Editing a minibinder against a peptidase inhibitor family I36 protein

The target is a peptidase inhibitor family I36 protein from Actinomycetes.

Target sequence: MNGAVSKAAVVLGAAALLSGAGAGTATAAGRPSERPAATDGKAVTAGRAAATHCAYVLDRMRPGETSSRVLRQGCAPSEKEARGAVGAAADTLLLVMYADANYGGLTKSWYGKYGPCDTEGYGIRNLETTFWNINDKISSWSAGHHSCNYVNMWEDAVYQGRHAAWHNYSRVPYVGSAMNDRVSSVNVHYEP

Starting binder sequence: MEYKFKLYRKELNDIPKYRVILITKEGSKYYGTSIFRDENKELYGVDNRIPRFLAKMYDKWEPITEEEFKELVEKAKKEFPDFKLKL

Every structure and every effect on binding described here is a computed estimate, and none was measured.

Step 1 combined R49->Q, F53->M, E62->K and E68->L. Binder R49 had formed a salt bridge with target E191, and binder F53 had packed against target M61, T66 and Y159; the other two had no steady contact. The variant ranked lower than the starting design, which remained the incumbent. It could not be placed reliably on the target, and no single edit could be blamed.

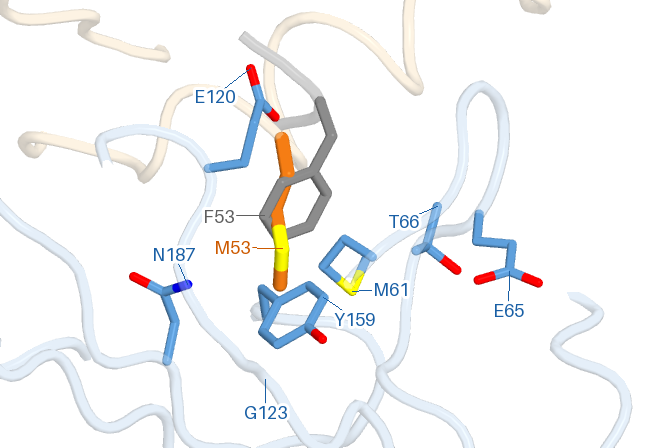
F53->M near target M61, T66 and Y159, with the old side chain gray, the new one orange and target residues blue. Each close-up shows one of several predicted models, with close polar atoms joined by dashes; the text follows the consensus of the predictions, so the two can differ.

Step 2 joined F53->M with R37->Q, K41->F and E42->Y, three strand positions lacking steady target contacts. The calculation disfavored this set, again leaving the binding mode uncertain. The shared F53->M was a possible cause, but it was never tested alone.

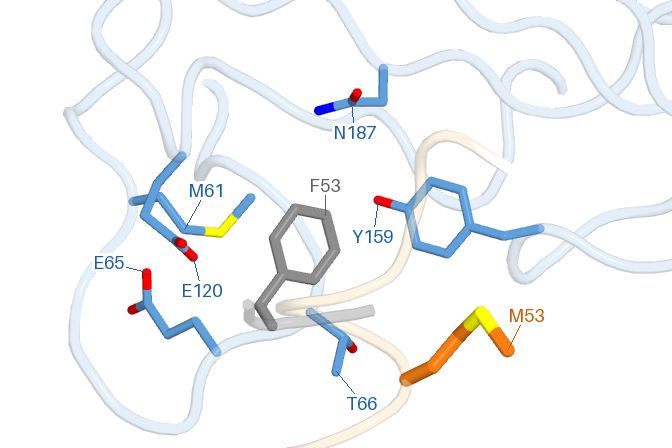
F53->M near target M61, T66 and Y159, with the variant overlaid on the earlier pose.

Step 3 made D14->N, N40->L, R49->K and Y58->F. The first two sat in loops without steady contacts, binder R49 paired with target E191, and binder Y58 hydrogen-bonded to the backbone of target Y159. Together they were expected to hurt, and no dependable pose emerged. Phenylalanine lacks tyrosine's hydroxyl, a plausible but unproven cost.

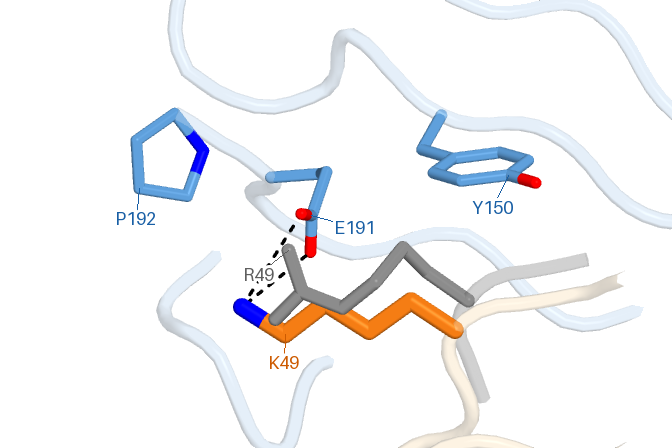
R49->K beside target Y150, E191 and P192.

Step 4 tried K29->R, at a strand position that had not touched the target steadily. It ranked higher and became the incumbent. Binder R29 formed a salt bridge with target E191, perhaps because arginine's broad, charged tip reaches a carboxylate more readily. The pose shifted, and salt bridges from binder K17 to target E155 and binder E39 to target R182 were lost.

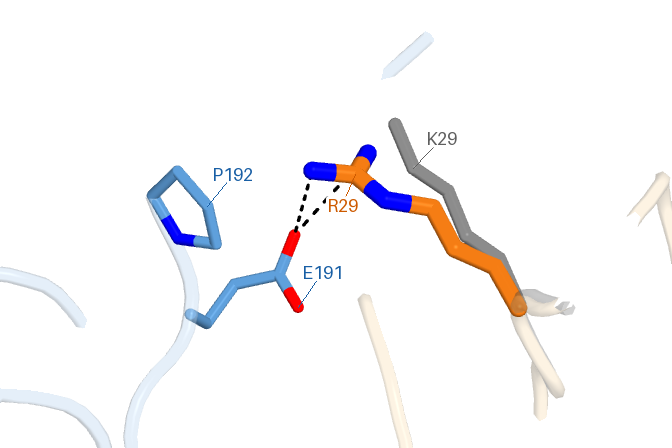
K29->R near target E191 and P192, with the old binder overlaid on the new pose.

Step 5 made N48->F, replacing a strand asparagine that by then rested against target Y150. The calculation strongly favored it, and it was carried forward. The pose moved again: binder F48 packed on target H163, binder R49 gained a backbone hydrogen bond to target N152, and binder K17 recovered its bridge to target E155. The aromatic ring probably covered the target's strand surface better than a small polar amide, helping the neighboring backbone settle into place.

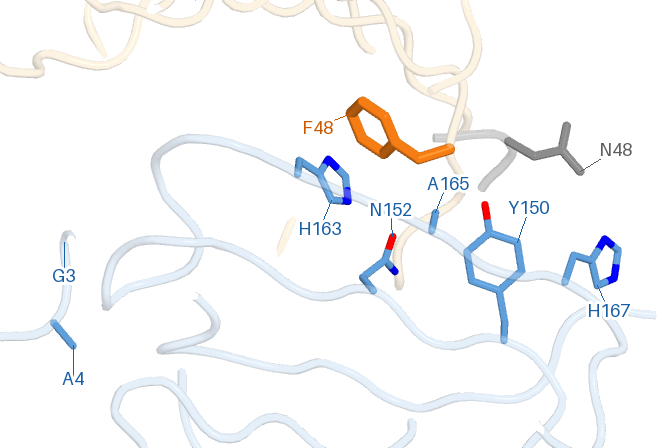
N48->F among target Y150, N152, H163 and A165.

Step 6 tested F53->S in the first helix, where the ring lay against target M61, T66 and Y159 and the backbone bonded to target E120. This was predicted to be harmful. Serine added a hydrogen bond to target E120 but gave up the ring's packing, while binder Y58 lost its bonds to target W154 and Y159, and binder E11 its bond to target G161. Those wider losses may have mattered more than the ring itself.

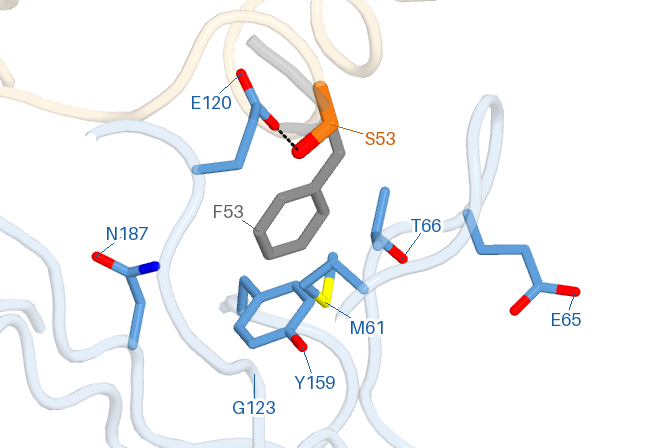
F53->S near target M61, T66, E120 and Y159.

Step 7 combined four strand edits, S34->R, D38->E, Y44->R and D47->Y. Binder D38 had a salt bridge with target R162, while the others only grazed the target. The variant ranked far lower. Binder R34 reached target G161 and H163, but binder E38 merely packed on target R162, and binder R44 and Y47 made only glancing contact. Backbone bonds to target N152 and Y159 also disappeared. Losing these and the salt bridge could explain the drop, though the edits were not separated.

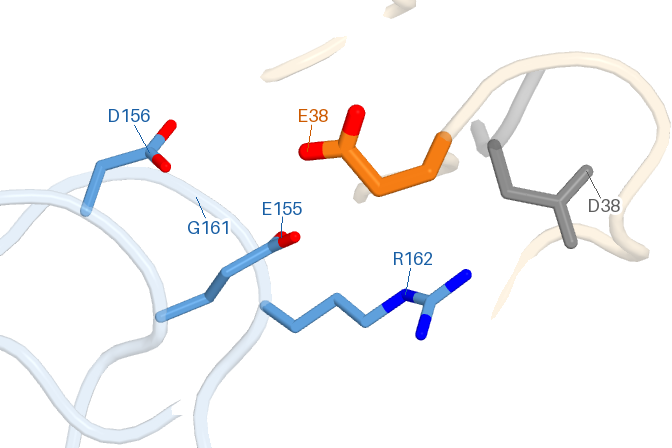
D38->E near target E155, G161 and R162.

Step 8 introduced P51->E in the loop before the first helix, where proline nestled against target E120, N187 and H189. The edit was expected to hurt badly, and the model found no reliable pose. Proline's compact ring likely both fitted this spot and stiffened the loop; a negative charge near target E120 may have added to the cost.

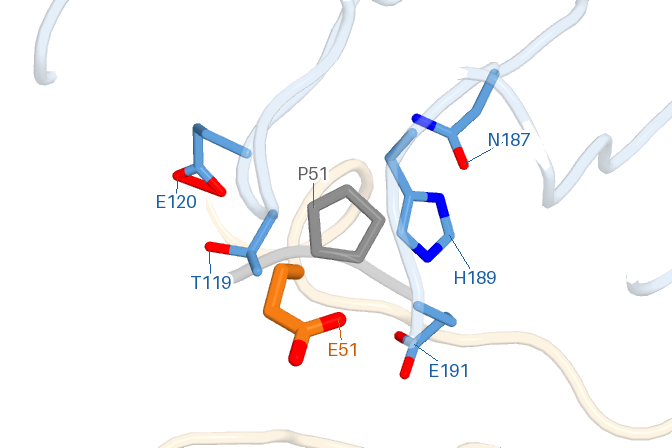
P51->E near target E120, N187 and H189, with the variant overlaid on the earlier pose.

Step 9 made L12->I, I15->G, K17->R and R49->A. The first two had no steady contacts, and binder K17 bridged to target E155. Binder R49 bridged to target E191 and made backbone hydrogen bonds to target Y150 and N152. The set was predicted to be helpful and became the incumbent. Binder R17 paired with both target E155 and D156, while binder A49 kept the backbone bonds and packing without the salt bridge. Binder Y31 and R29 gained hydrogen bonds to target E191 and T119, respectively, although binder R52 lost its backbone bond to target E120. The credit could not be divided, but position 49 apparently did not need arginine once binder R29 was there to pair with target E191.

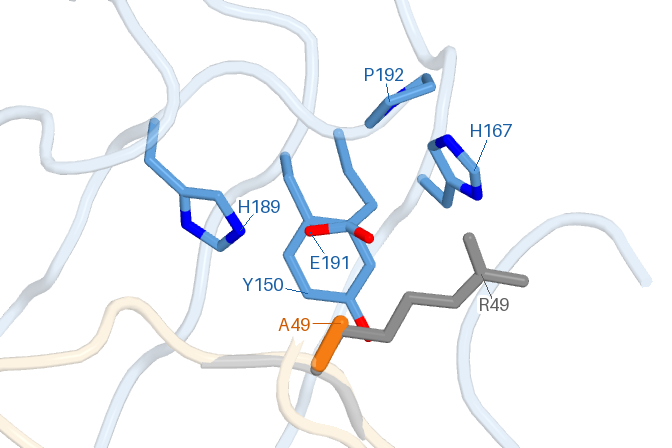
R49->A beside target Y150, H189 and E191.

Step 10 tried F36->Y on a strand residue lying against target G161 and R162. The ranking hardly moved, and the incumbent stayed. In a shifted pose, tyrosine kept that packing and added a hydrogen bond to target E155. A bond at an exposed site may do little more than replace one to water.

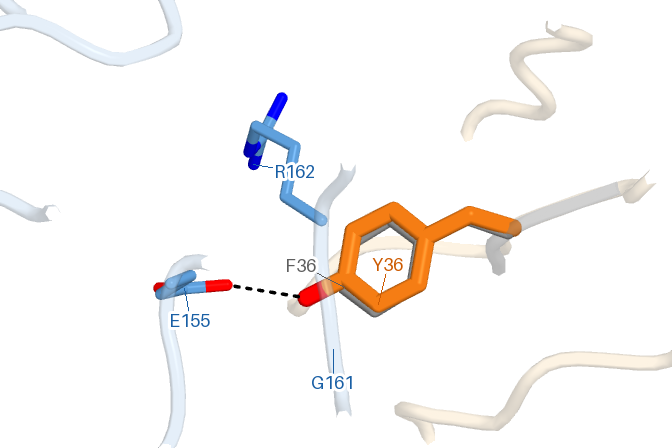
F36->Y near target E155, G161 and R162, with the old binder overlaid on the new pose.

Step 11 made Y31->K, replacing the strand tyrosine bonded to target E191. It was predicted to be harmless, but no improvement, so it was not kept. Lysine found no steady partner, binder R29 lost touch with target T119, and binder R19 gained a bond to the backbone of target G161. The tyrosine's hydrogen bond thus seemed dispensable.

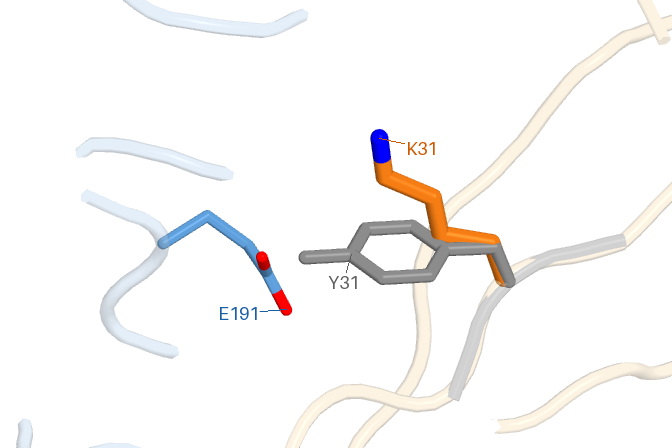
Y31->K near target E191.

Step 12 combined R19->E, F36->Y, Y44->W and M57->L. Binder R19 had bonded to target Y159 and H163, and binder F36 had covered target G161 and R162. Binder Y44 had touched target K7, and binder M57 target T66 and Y159. The variant ranked about level with the incumbent and was set aside. Binder E19 bonded to the backbone of target G161, binder W44 packed on target S6, R162 and A178, and the other two kept their packing. Binder E11 lost its contacts, and binder R17 its bridge to target E155. Gains and losses may have cancelled.

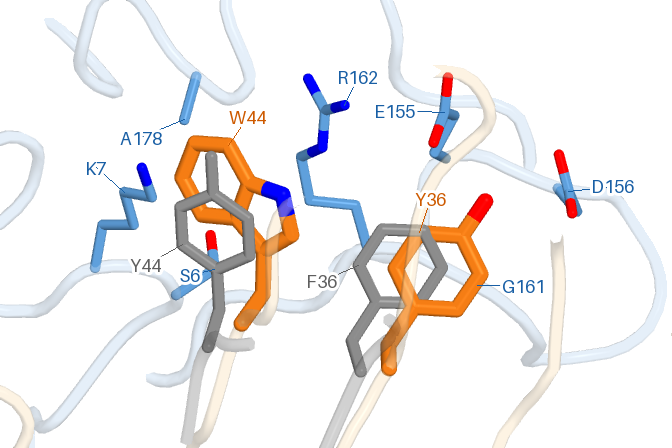
Y44->W and F36->Y near target S6, K7, G161, R162 and A178.

Step 13 returned to F53->S in the current incumbent, where the ring touched target M61, T66, E120 and Y159. This time the calculation was indifferent, and phenylalanine was retained. Serine again bonded to target E120 and binder L54 again picked up target T66, but the pose shifted, binder R52 regained its backbone bond to target E120, and binder Y58 kept its bonds. The ring's value evidently depended on how well the surrounding contacts held without it.

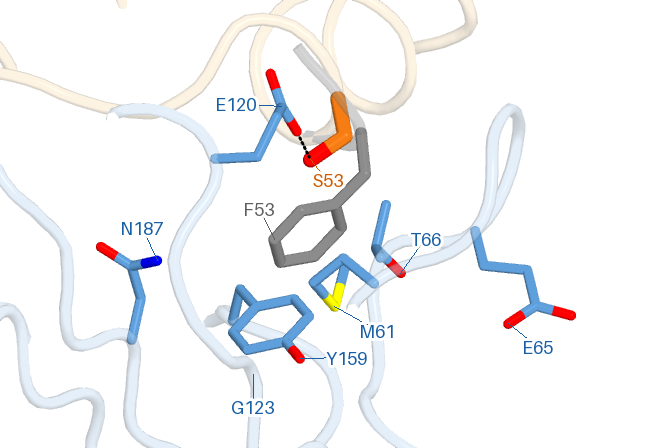
F53->S near target M61, T66, E120 and Y159.

Step 14 tested M57->L alone, at the helix position packed against target T66 and Y159. No real change in binding was predicted, and the incumbent stood. Leucine touched only target Y159, suggesting that either hydrophobic side chain could cover that ring adequately.

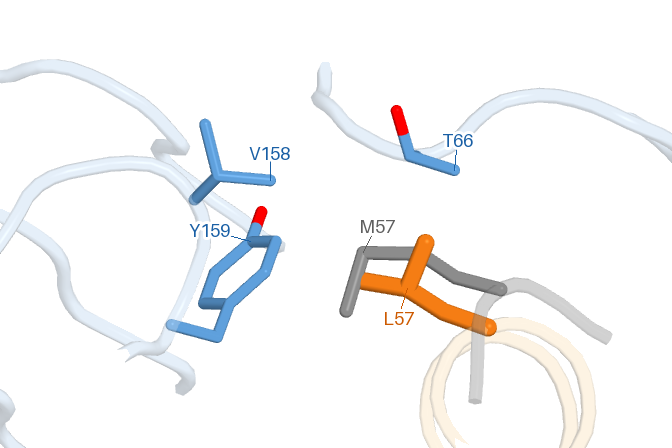
M57->L near target T66, V158 and Y159.

Step 15 made L43->P, D47->E, P51->K and D82->N. Binder L43 had brushed target K7, binder D47 had touched target M1, and binder P51 had sat against target E120, N187 and H189; binder D82 had no steady contact. The calculation strongly disfavored the set and gave no trustworthy pose. Removing proline 51 was a likely contributor, as in step 8, but placing a proline within a strand at 43 could also have disrupted the fold.

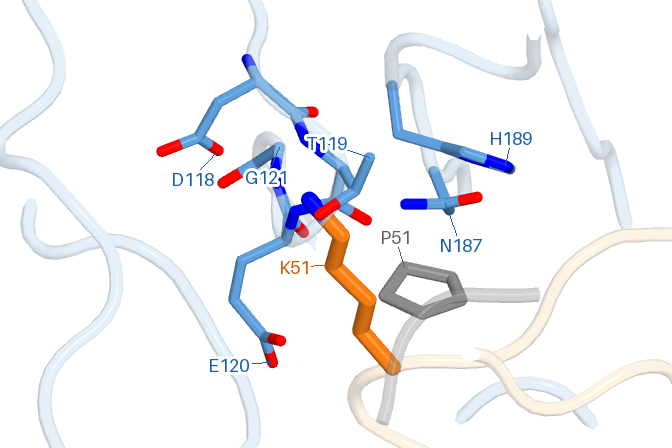
P51->K near target E120, N187 and H189, with the variant overlaid on the earlier pose.

The best design was the one from step 9, carrying L12->I, I15->G, K17->R, K29->R, N48->F and R49->A. It ranked far higher than the start, with a confidently predicted interface.

Final binder sequence: MEYKFKLYRKEINDGPRYRVILITKEGSRYYGTSIFRDENKELYGVDFAIPRFLAKMYDKWEPITEEEFKELVEKAKKEFPDFKLKL

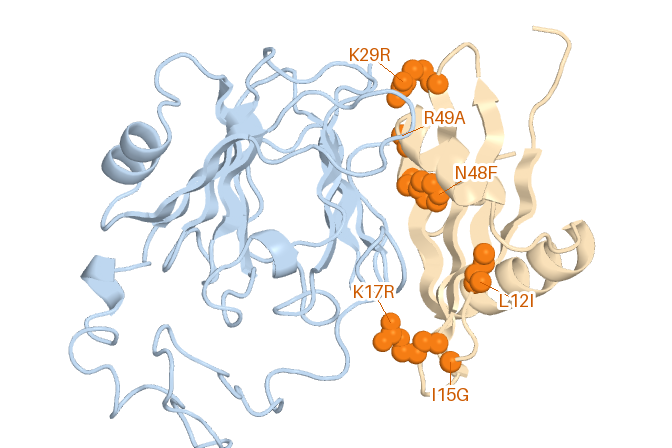
The final complex, with the target pale blue, the binder pale orange and side chains that differ from the start shown as orange spheres.

For this target, the predictions favor a binder strand with an aromatic ring at 48 against target H163, backbone hydrogen bonds from 49 to target Y150 and N152, and a proline at 51 against target E120, N187 and H189. Alanine suffices at 49 in this setting. They also favor arginine at binder 29 for target E191 and, less certainly, arginine at 17 for target E155 and D156 and aspartate at 38 for target R162.

In the modelled complex, binder F53, L54 and M57 cover target Y159 with hydrophobic side chains, while binder Y58 bonds to target W154 and the Y159 backbone. Binder positions 31, 36 and 57 tolerated the substitutions tried, and 53 did so only in one background. The predictions argue against putting a charged residue in place of proline 51, and against trading established backbone bonds or salt bridges for new surface contacts.